The binder, an antibody Fv, covers a largely helical surface on a helix-turn-helix domain-containing protein from Alphaproteobacteria.

Target sequence: MTIREIFARNLRRLRHSRRLSQEKLAHLAGIDRTYVSSLERSVYSPTIDMVATLATILEVSPEDLLRADLAVAAPGETTREELFPS

Starting design: VH: EVQLVESGGGLVQPGGSLRLSCAASEFTLSSYFMSWVRQAPGKGLEWVSVILNTGFTHYADSVKGRFTISRDSSKNTLYLQMNSLRAEDTAVYYCARVSYGPYFDYWGQGTLVTVSS VL: DIQMTQPPSPLFASVGDRVTITCRASQSISNRLAWYQQKPGKAPKLLIYKASTLQSGVPSRFSGSGSETEFTLTISSLQPDDFATYYCQQTQLLLTTFGQGTKVEIK

A model of the two together, with the target as the first chain:
């Protein structure tokens, strides 16, 4: 996985764990919902400042958004692919 | 060590205006979310406003349209411009730094704003 | 909005007592809760974040527990320095809210 794909996955998982819609996260961060969607689809690379903004809202450190091994228990999200990631 | 020093509090009549300042030291203020939190005499804590590291702002409904949070990166200083002041705005106003998550790891000692005739 | 409810003040205790302070959220907030201590004329001080993580420099007699809607701050053996008002704060939303505070007073 690329670093952009890791970020996108972690962003989506952390947003879900906090029960935030893309619209709500975008409102809190002061950005467009379509930009949040694009970040979660790996279409854009966020700035370092945007990583820090999103980390603060999601109550994690910026490095957590960039970790390939981030453990997040999303509500009701337990799939066979997530149980056997390697 | 991190320090936050508020100033600009005082006595003001209803309908008046006041500008609070918060000087930050030992960290770059514009790299963090920064908040104002107030406490009416004998009452609890109430969040007022936040400015994100990007400069985007949010306000409590009770102050929206009357208060403006801002900063000056060259002076490492946070501001709260308070307009159309009401008696219920009487409080100690704290400047606070937001840690990762919307909790406050450093606070100033506060500045008292009294709104009365 | 997420409302945070703390028990009525004051809570009377003696030095050496085990003190528990509760905080209830109007909806589930997972572990997104912080605790603050405030003494008269002073700014609040962060004690605990993420419900149970102790802030650096906070004495180990303080602990936090709970999740979802029910949270507890515990002081295992109350010291003279611990007579203060304690606030919980939900951190689920950036537009945060506090409990009304619980004052711990000498019995």
């Amino acid at each position: 996985m690329t670093i952009r794909e890791i970020f996108a996955r972690n962003l989506r998982r952390l947003r879900h764990s906090r029960r935030l819609s893309q619209e709500k996260l975008a409102h809190l961060a002061g950005i467009d919902r379509t930009y949040v969607s694009s970040l979660e689809r790996s279409v854009y690379s966020p700035t370092i400042d945007m990583v820090a903004t999103l980390a603060t809202i999601l109550e994690v450190s910026p490095e957590d958004l960039l970790r390939a091994d981030l453990a997040v228990a999303a509500p009701g999200e337990t799939t066979r692919e997530e149980l056997f990631p390697s | 060590e991190v320090q936050l020093v508020e100033s600009g509090g005082g006595l003001v009549q209803p309908g008046g205006s006041l500008r609070l300042s918060c000087a930050a030291s030992e960290f770059t203020l514009s790299s963090y979310f920064m908040s104002w939190v107030r406490q009416a005499p004998g009452k609890g804590l109430e969040w007022v406003s936040v400015i994100l590291n990007t400069g985007f702002t949010h306000y409590a409904d009770s102050v929206k349209g009357r208060f403006t949070i801002s900063r000056d990166s060259s002076k490492n200083t946070l501001y709260l411009q308070m307009n159309s002041l009401r008696a219920e705005d009487t409080a100690v106003y704290y400047c606070a730094r937001v840690s990762y998550g919307p909790y406050f790891d450093y606070w100033g000692q506060g500045t008292l704003v009294t709104v009365s005739s | 909005d997420i409302q945070m409810t703390q028990p009525p003040s004051p809570l009377f205790a003696s030095v050496g007592d085990r003190v528990t302070i509760t905080c209830r959220a109007s909806q589930s907030i997972s572990n997104r809760l912080a605790w603050y201590q405030q003494k008269p004329g002073k700014a609040p001080k962060l004690l605990i974040y993420k419900a149970s993580t102790l802030q650096s420099g906070v004495p180990s007699r303080f602990s936090g527990s709970g999740s979802e809607t029910e949270f507890t701050l515990t002081i295992s053996s109350l010291q003279p320095d611990d007579f203060a008002t304690y606030y919980c704060q939900q951190t689920q939303l950036l537009l945060t809210t506090f409990g009304q505070g619980t004052k711990v007073e000498i019995k």

Binder residues are marked HC (heavy chain) or LC (light chain) and numbered sequentially along each chain. Unmarked residues belong to the target. At the start, the heavy chain lies over H27 to G30 and D49 to P62, while the light chain meets the charged R18, R19 and E59. All structures and effects here come from computer predictions, with no experiment to confirm them. Each mutant is built on, and compared with, the best design so far, called the incumbent.

## HC 52, HC 101 and LC 32

HC L52 rests on A29, HC G101 makes a backbone hydrogen bond with T56, and LC R32 lies against R18 while forming a salt bridge with E59. What follows from HC L52->F, HC G101->F and LC R32->K?

The mutant is predicted to be very harmful, and has no reliable placement on the target. The two rings may crowd the interface, or lysine may be a poor substitute for arginine's broad charged tip.

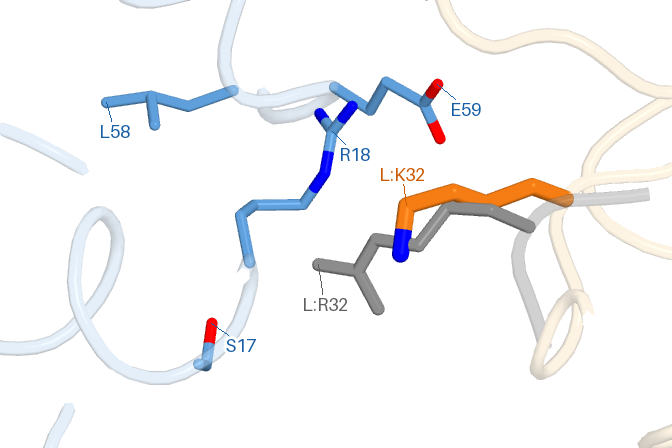
LC R32->K near S17, R18, L58 and E59, with the old side chain gray, the new one orange and target residues blue. Dashes in these pictures mark polar contacts in a single prediction; the description keeps to bonds found in a majority of the models.

## HC 53, LC 30 and LC 91

HC N53 hydrogen-bonds to T53 and the D49 backbone, LC S30 has no lasting contact, and LC T91 hydrogen-bonds to R18 and E59. How do HC N53->Q, LC S30->D and LC T91->Y fare?

They are predicted to be helpful and enter the incumbent. HC Q53 packs against A52 and hydrogen-bonds to T53 and T56, while HC T54 now meets D49 and M50. LC D30 stays free, LC Y91 only grazes E59, and several light-chain hydrogen bonds disappear. Glutamine's longer reach plausibly suits the two threonines, though no replacement can be credited alone.

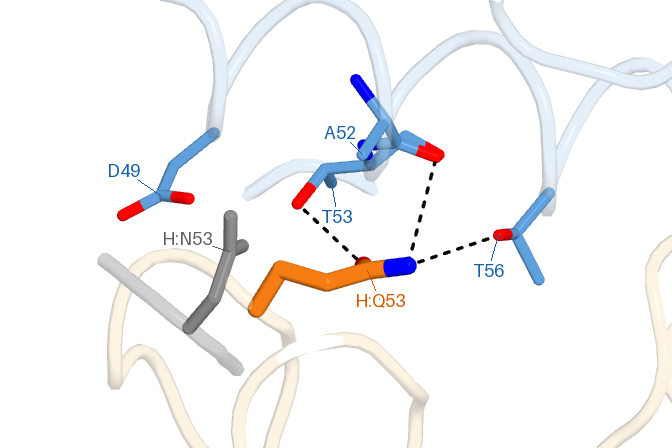
HC N53->Q near D49, A52, T53 and T56.

## HC 52, LC 30 and LC 94

HC L52 touches A29 and T53, LC D30 has no steady partner, and LC L94 touches L28. What about HC L52->M, LC D30->G and LC L94->F?

This combination is predicted to be harmless, with no gain, so the incumbent stays. All three positions keep their contact patterns. Flexible, nonpolar methionine probably fills much the same space as leucine.

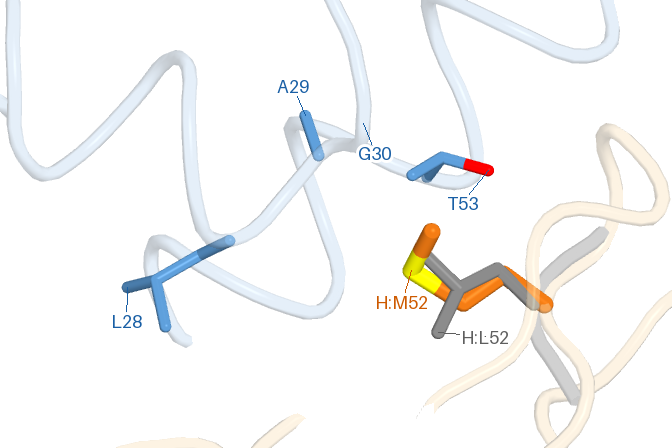
HC L52->M near L28, A29, G30 and T53.

## HC 52, HC 53 and LC 93

HC L52 lies on A29 and T53, HC Q53 engages A52, T53 and T56, and LC L93 leans on K24. What happens with HC L52->V, HC Q53->N and LC L93->G?

The result is predicted to be severely harmful, with no dependable binding arrangement. All three side chains become shorter, which may remove too much contact at once.

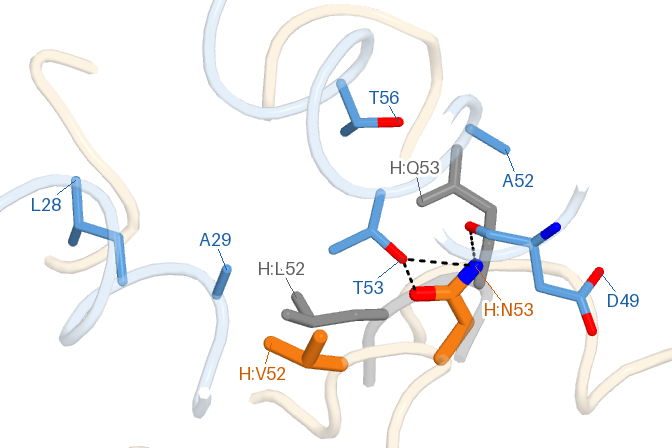
HC Q53->N and HC L52->V near A29, D49, T53 and T56.

## HC 53, HC 54 and HC 101

HC Q53 hydrogen-bonds to T53 and T56, HC T54 touches D49 and M50, and HC G101 bonds to the T56 backbone. What do HC Q53->F, HC T54->Y and HC G101->R do?

Together they are predicted to be very harmful. HC Y54 adds hydrogen bonds to T47 and the M50 backbone, but HC F53 can only pack, and HC R101 finds no steady partner. HC F33 also loses I57. The missing bonds and looser packing around the threonines probably outweigh the additions.

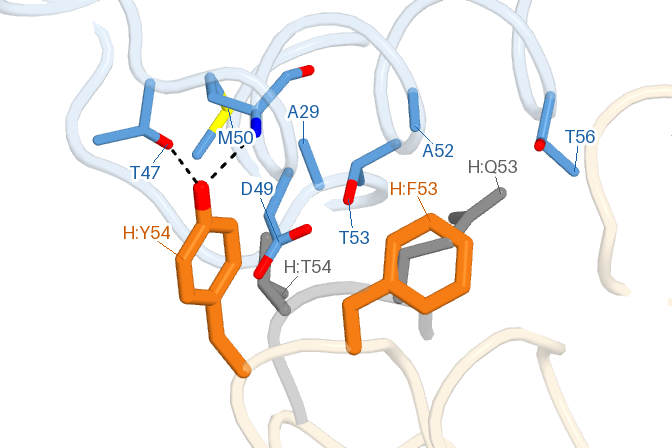
HC Q53->F and HC T54->Y near T47, D49, M50, T53 and T56.

## HC 56, LC 30 and LC 50

HC F56 covers G30, while LC D30 and LC K50 have no stable contacts. Do HC F56->L, LC D30->F and LC K50->H matter?

They are predicted to be strongly harmful, leaving the complex without a trustworthy structure. Glycine exposes flat backbone that a ring may cover better than leucine does, but the light-chain replacements could also be responsible.

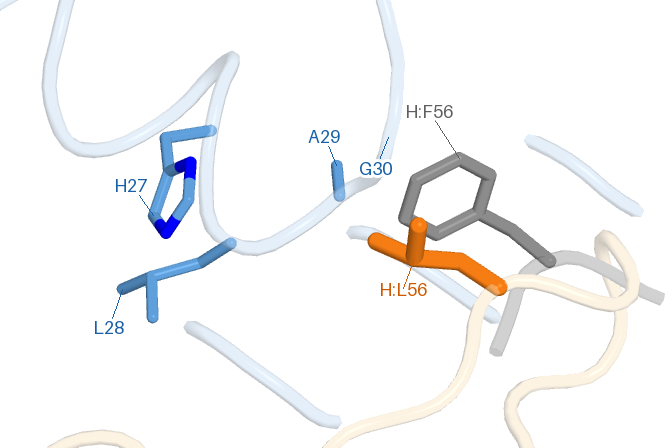
HC F56->L near H27, L28, A29 and G30.

## HC 56

The HC F56 ring lies against G30. What does HC F56->Y do by itself?

The added hydroxyl is predicted to be harmless, bringing no advantage, and is not kept. Tyrosine still covers G30, although LC L93 slips off K24. The shared ring seems to be what counts.

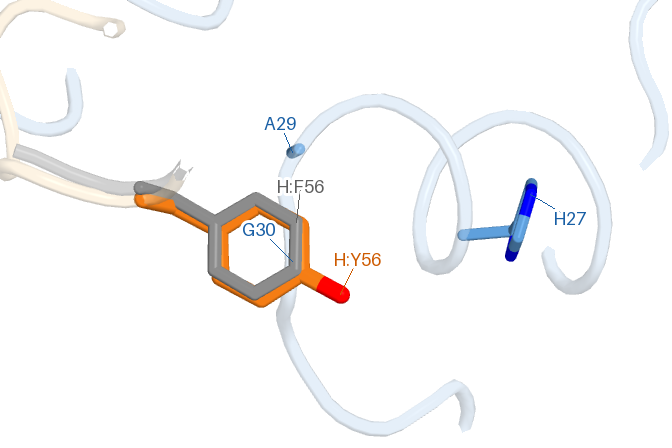
HC F56->Y near H27, A29 and G30.

## HC 33, HC 53 and HC 54

HC F33 spans T53, T56 and I57, HC Q53 bonds to both threonines, and HC T54 meets D49 and M50. How does the target take HC F33->H, HC Q53->K and HC T54->H?

This mutant is predicted to be highly harmful, and its position on the target is uncertain. Histidine is a more polar partner for I57, and lysine cannot accept hydrogen bonds as glutamine can. Either might contribute.

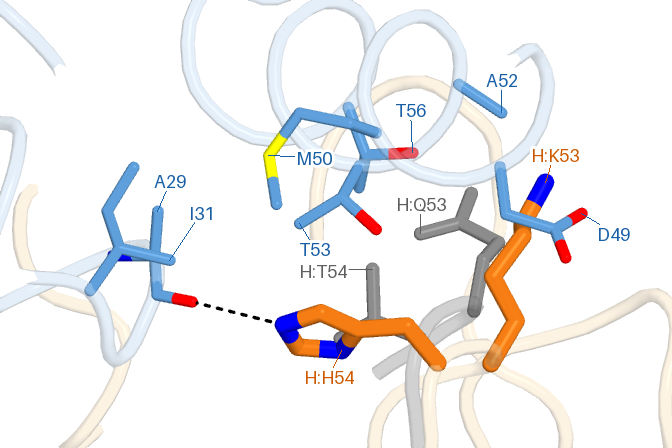
HC Q53->K and HC T54->H near D49, M50, T53 and T56.

## HC 58, LC 30 and LC 93

HC H58 packs against L28 and bonds to its backbone, LC D30 is free, and LC L93 touches K24. What comes of HC H58->Y, LC D30->Y and LC L93->D?

The set is predicted to be harmful. HC Y58 trades L28 for backbone bonds to H27 and G30, LC Y30 reaches S17, R18, R19 and P75, and LC D93 forms a salt bridge with K24. However, LC R32 loses its salt bridge with E59. New contacts apparently need not repay the ones they displace.

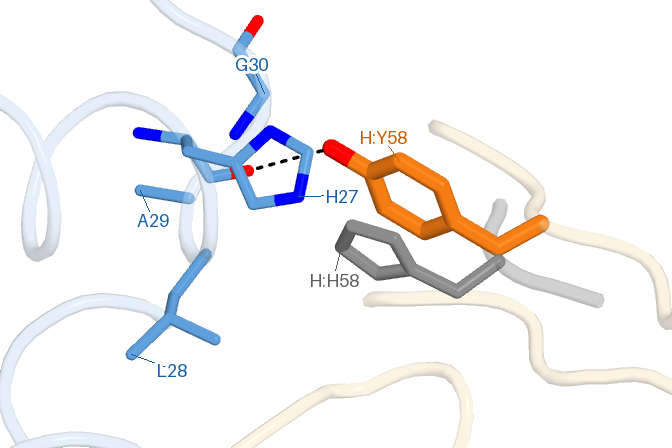
HC H58->Y near H27, L28, A29 and G30.

## LC 30

LC D30 has no consistent contact with the target. Does LC D30->E change anything?

It is predicted to be harmless but no improvement, so aspartate stays. Glutamate finds no steady partner either, which likely explains the tie.

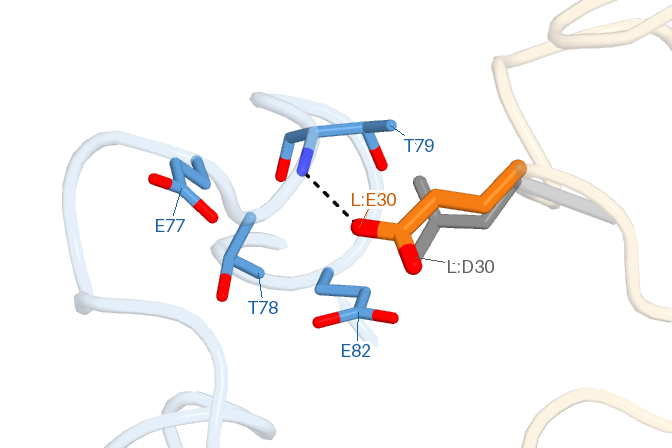
LC D30->E near E77, T78, T79 and E82, with the old binder laid onto the new pose.

## LC 94

LC L94 sits against L28. What is the effect of LC L94->S?

The replacement is predicted to be helpful and joins the incumbent. Serine still touches L28, and the framework residue LC E68 gains a salt bridge with R19. The smaller side chain may let the light chain settle differently, though the local contacts do not explain the gain.

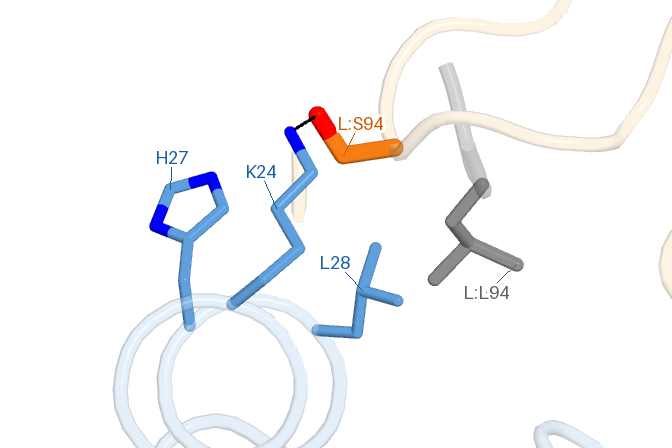
LC L94->S near K24, H27 and L28.

## LC 32

LC R32 pairs with E59 and packs against R18, despite their shared positive charge. What does LC R32->N do?

On its own, it is predicted to be very harmful. Asparagine leaves R18 and scarcely reaches E59. Arginine's salt bridge and long packing surface appear to be worth far more than any relief from repulsion.

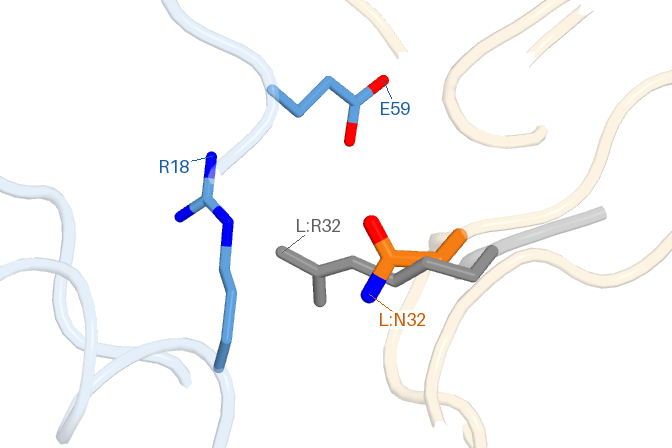
LC R32->N near R18 and E59.

## HC 53 and LC 94

HC Q53 touches D49 and A52 and bonds to T53 and T56, while LC S94 meets L28. What if HC Q53->N and LC S94->L restore the starting residues?

The reversal is predicted to be harmful. Asparagine bonds to T53 and the D49 backbone but misses T56. Leucine still meets L28, but the LC E68 salt bridge with R19 disappears. Undoing the helpful serine could account for the drop, so glutamine's share remains unclear.

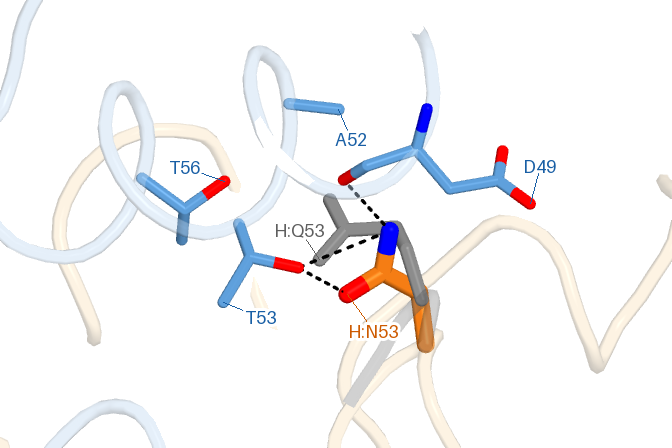
HC Q53->N near D49, A52, T53 and T56.

## HC 99 and HC 100

HC S99 brushes T56, and HC Y100 packs against T56, V60, S61 and P62. How do HC S99->A and HC Y100->A fare?

The pair is predicted to be helpful and is carried forward. Both alanines make only faint contact, and HC G101 loses its bond to T56. Meanwhile HC Y103 gains E59, LC D30 reaches R19, and LC R32 bonds to the I57 backbone. Less bulk in this loop may allow its neighbours a better fit.

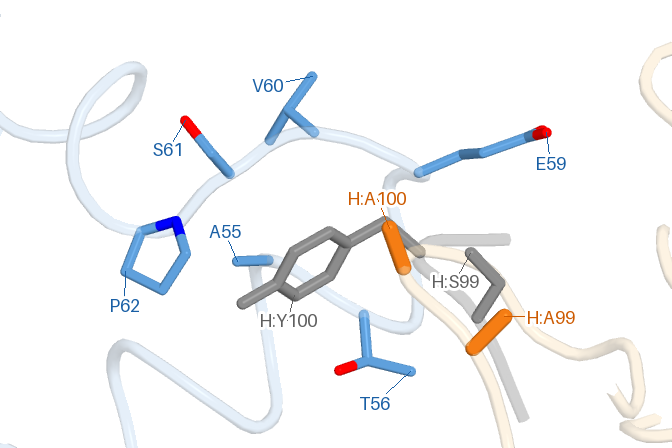
HC Y100->A and HC S99->A near T56, E59, V60, S61 and P62.

## HC 33 and LC 30

HC F33 covers T53, T56 and I57, and LC D30 now touches R19. What about HC F33->L with LC D30->Q?

This mutant is predicted to be harmful. Glutamine packs against R18 and R19 and bonds to the S17 backbone, but leucine retains only T56, and LC R32 loses its bond to I57. Reduced coverage of the helix is a likely cause, though removing an acid beside R19 may also matter.

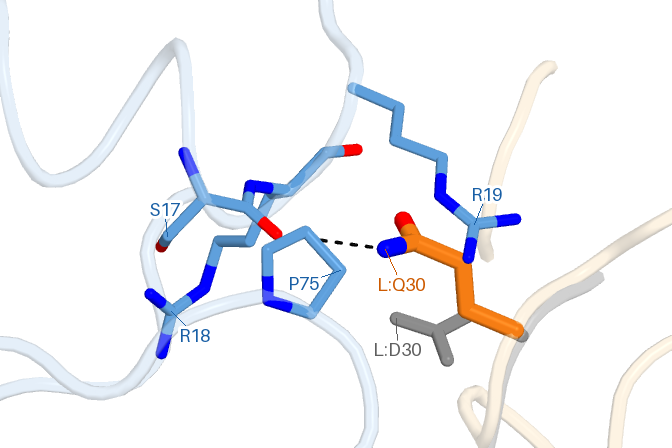
LC D30->Q near S17, R18, R19 and P75.

## HC 33 and LC 91

HC F33 lies across T53, T56 and I57, while LC Y91 now packs against E59 and hydrogen-bonds to it. What happens when HC F33->Y adds a hydroxyl and LC Y91->F removes one?

The exchange is predicted to be severely harmful, and no convincing complex emerges. The new hydroxyl may not fit against the helix, and LC F91 cannot hydrogen-bond to the E59 side chain. Their effects cannot be separated.

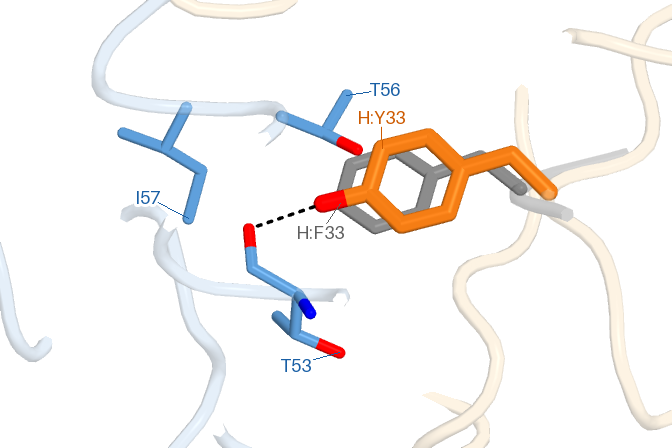
HC F33->Y near T53, T56 and I57.

## HC 101 and HC 102

HC G101 lightly touches T56 and E59, and HC P102 grazes T56 and I57. What follows from HC G101->L and HC P102->Q?

They are predicted to be very harmful. Leucine packs against E59 and glutamine skims I57, but HC Y103 and LC Y91 lose their interactions there with E59, and LC R32 its bond to I57. Glycine and proline may set a loop shape that leaves room for those partners.

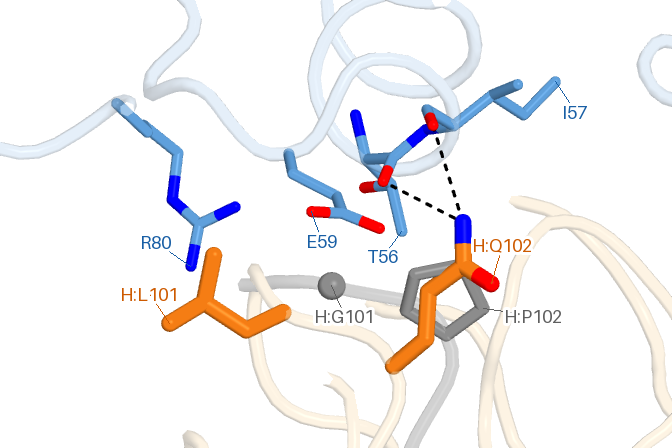
HC G101->L and HC P102->Q near T56, I57, E59 and R80.

## What the predictions favor

The best design is the incumbent carrying HC N53->Q, HC S99->A, HC Y100->A, LC S30->D, LC T91->Y and LC L94->S. Its modelled interface is confident and is predicted to be far better than the starting one.

Final design: VH: EVQLVESGGGLVQPGGSLRLSCAASEFTLSSYFMSWVRQAPGKGLEWVSVILQTGFTHYADSVKGRFTISRDSSKNTLYLQMNSLRAEDTAVYYCARVAAGPYFDYWGQGTLVTVSS VL: DIQMTQPPSPLFASVGDRVTITCRASQSIDNRLAWYQQKPGKAPKLLIYKASTLQSGVPSRFSGSGSETEFTLTISSLQPDDFATYYCQQYQLSLTTFGQGTKVEIK

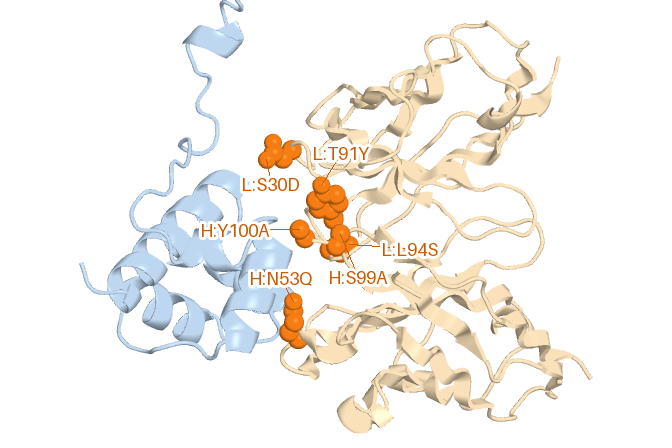
The whole final complex, with the target pale blue, the binder pale orange and side chains that differ from the start as orange spheres.

On the helix bearing T53, T56 and I57, the predictions favor phenylalanine at HC 33, with glutamine at HC 53 supplying hydrogen bonds and HC T54 meeting D49 and M50. Around H27 to G30, they favor leucine or methionine at HC 52, phenylalanine or tyrosine at HC 56, and histidine at HC 58. Most of these preferences rest on combined replacements.

At E59, the clearest requirement is a long, positive side chain, arginine at LC 32, supported by tyrosines at LC 91 and HC 103. R19 is met by the acidic LC D30 and LC E68. Small residues are favored at LC 94 and, as a pair, at HC 99 and HC 100.

The predictions argue against shortening LC R32 to asparagine, and suggest caution in replacing HC F33 or adding bulk at HC G101. Extra contacts at the edges are best avoided when they cost the hold on T53, T56, I57 and E59.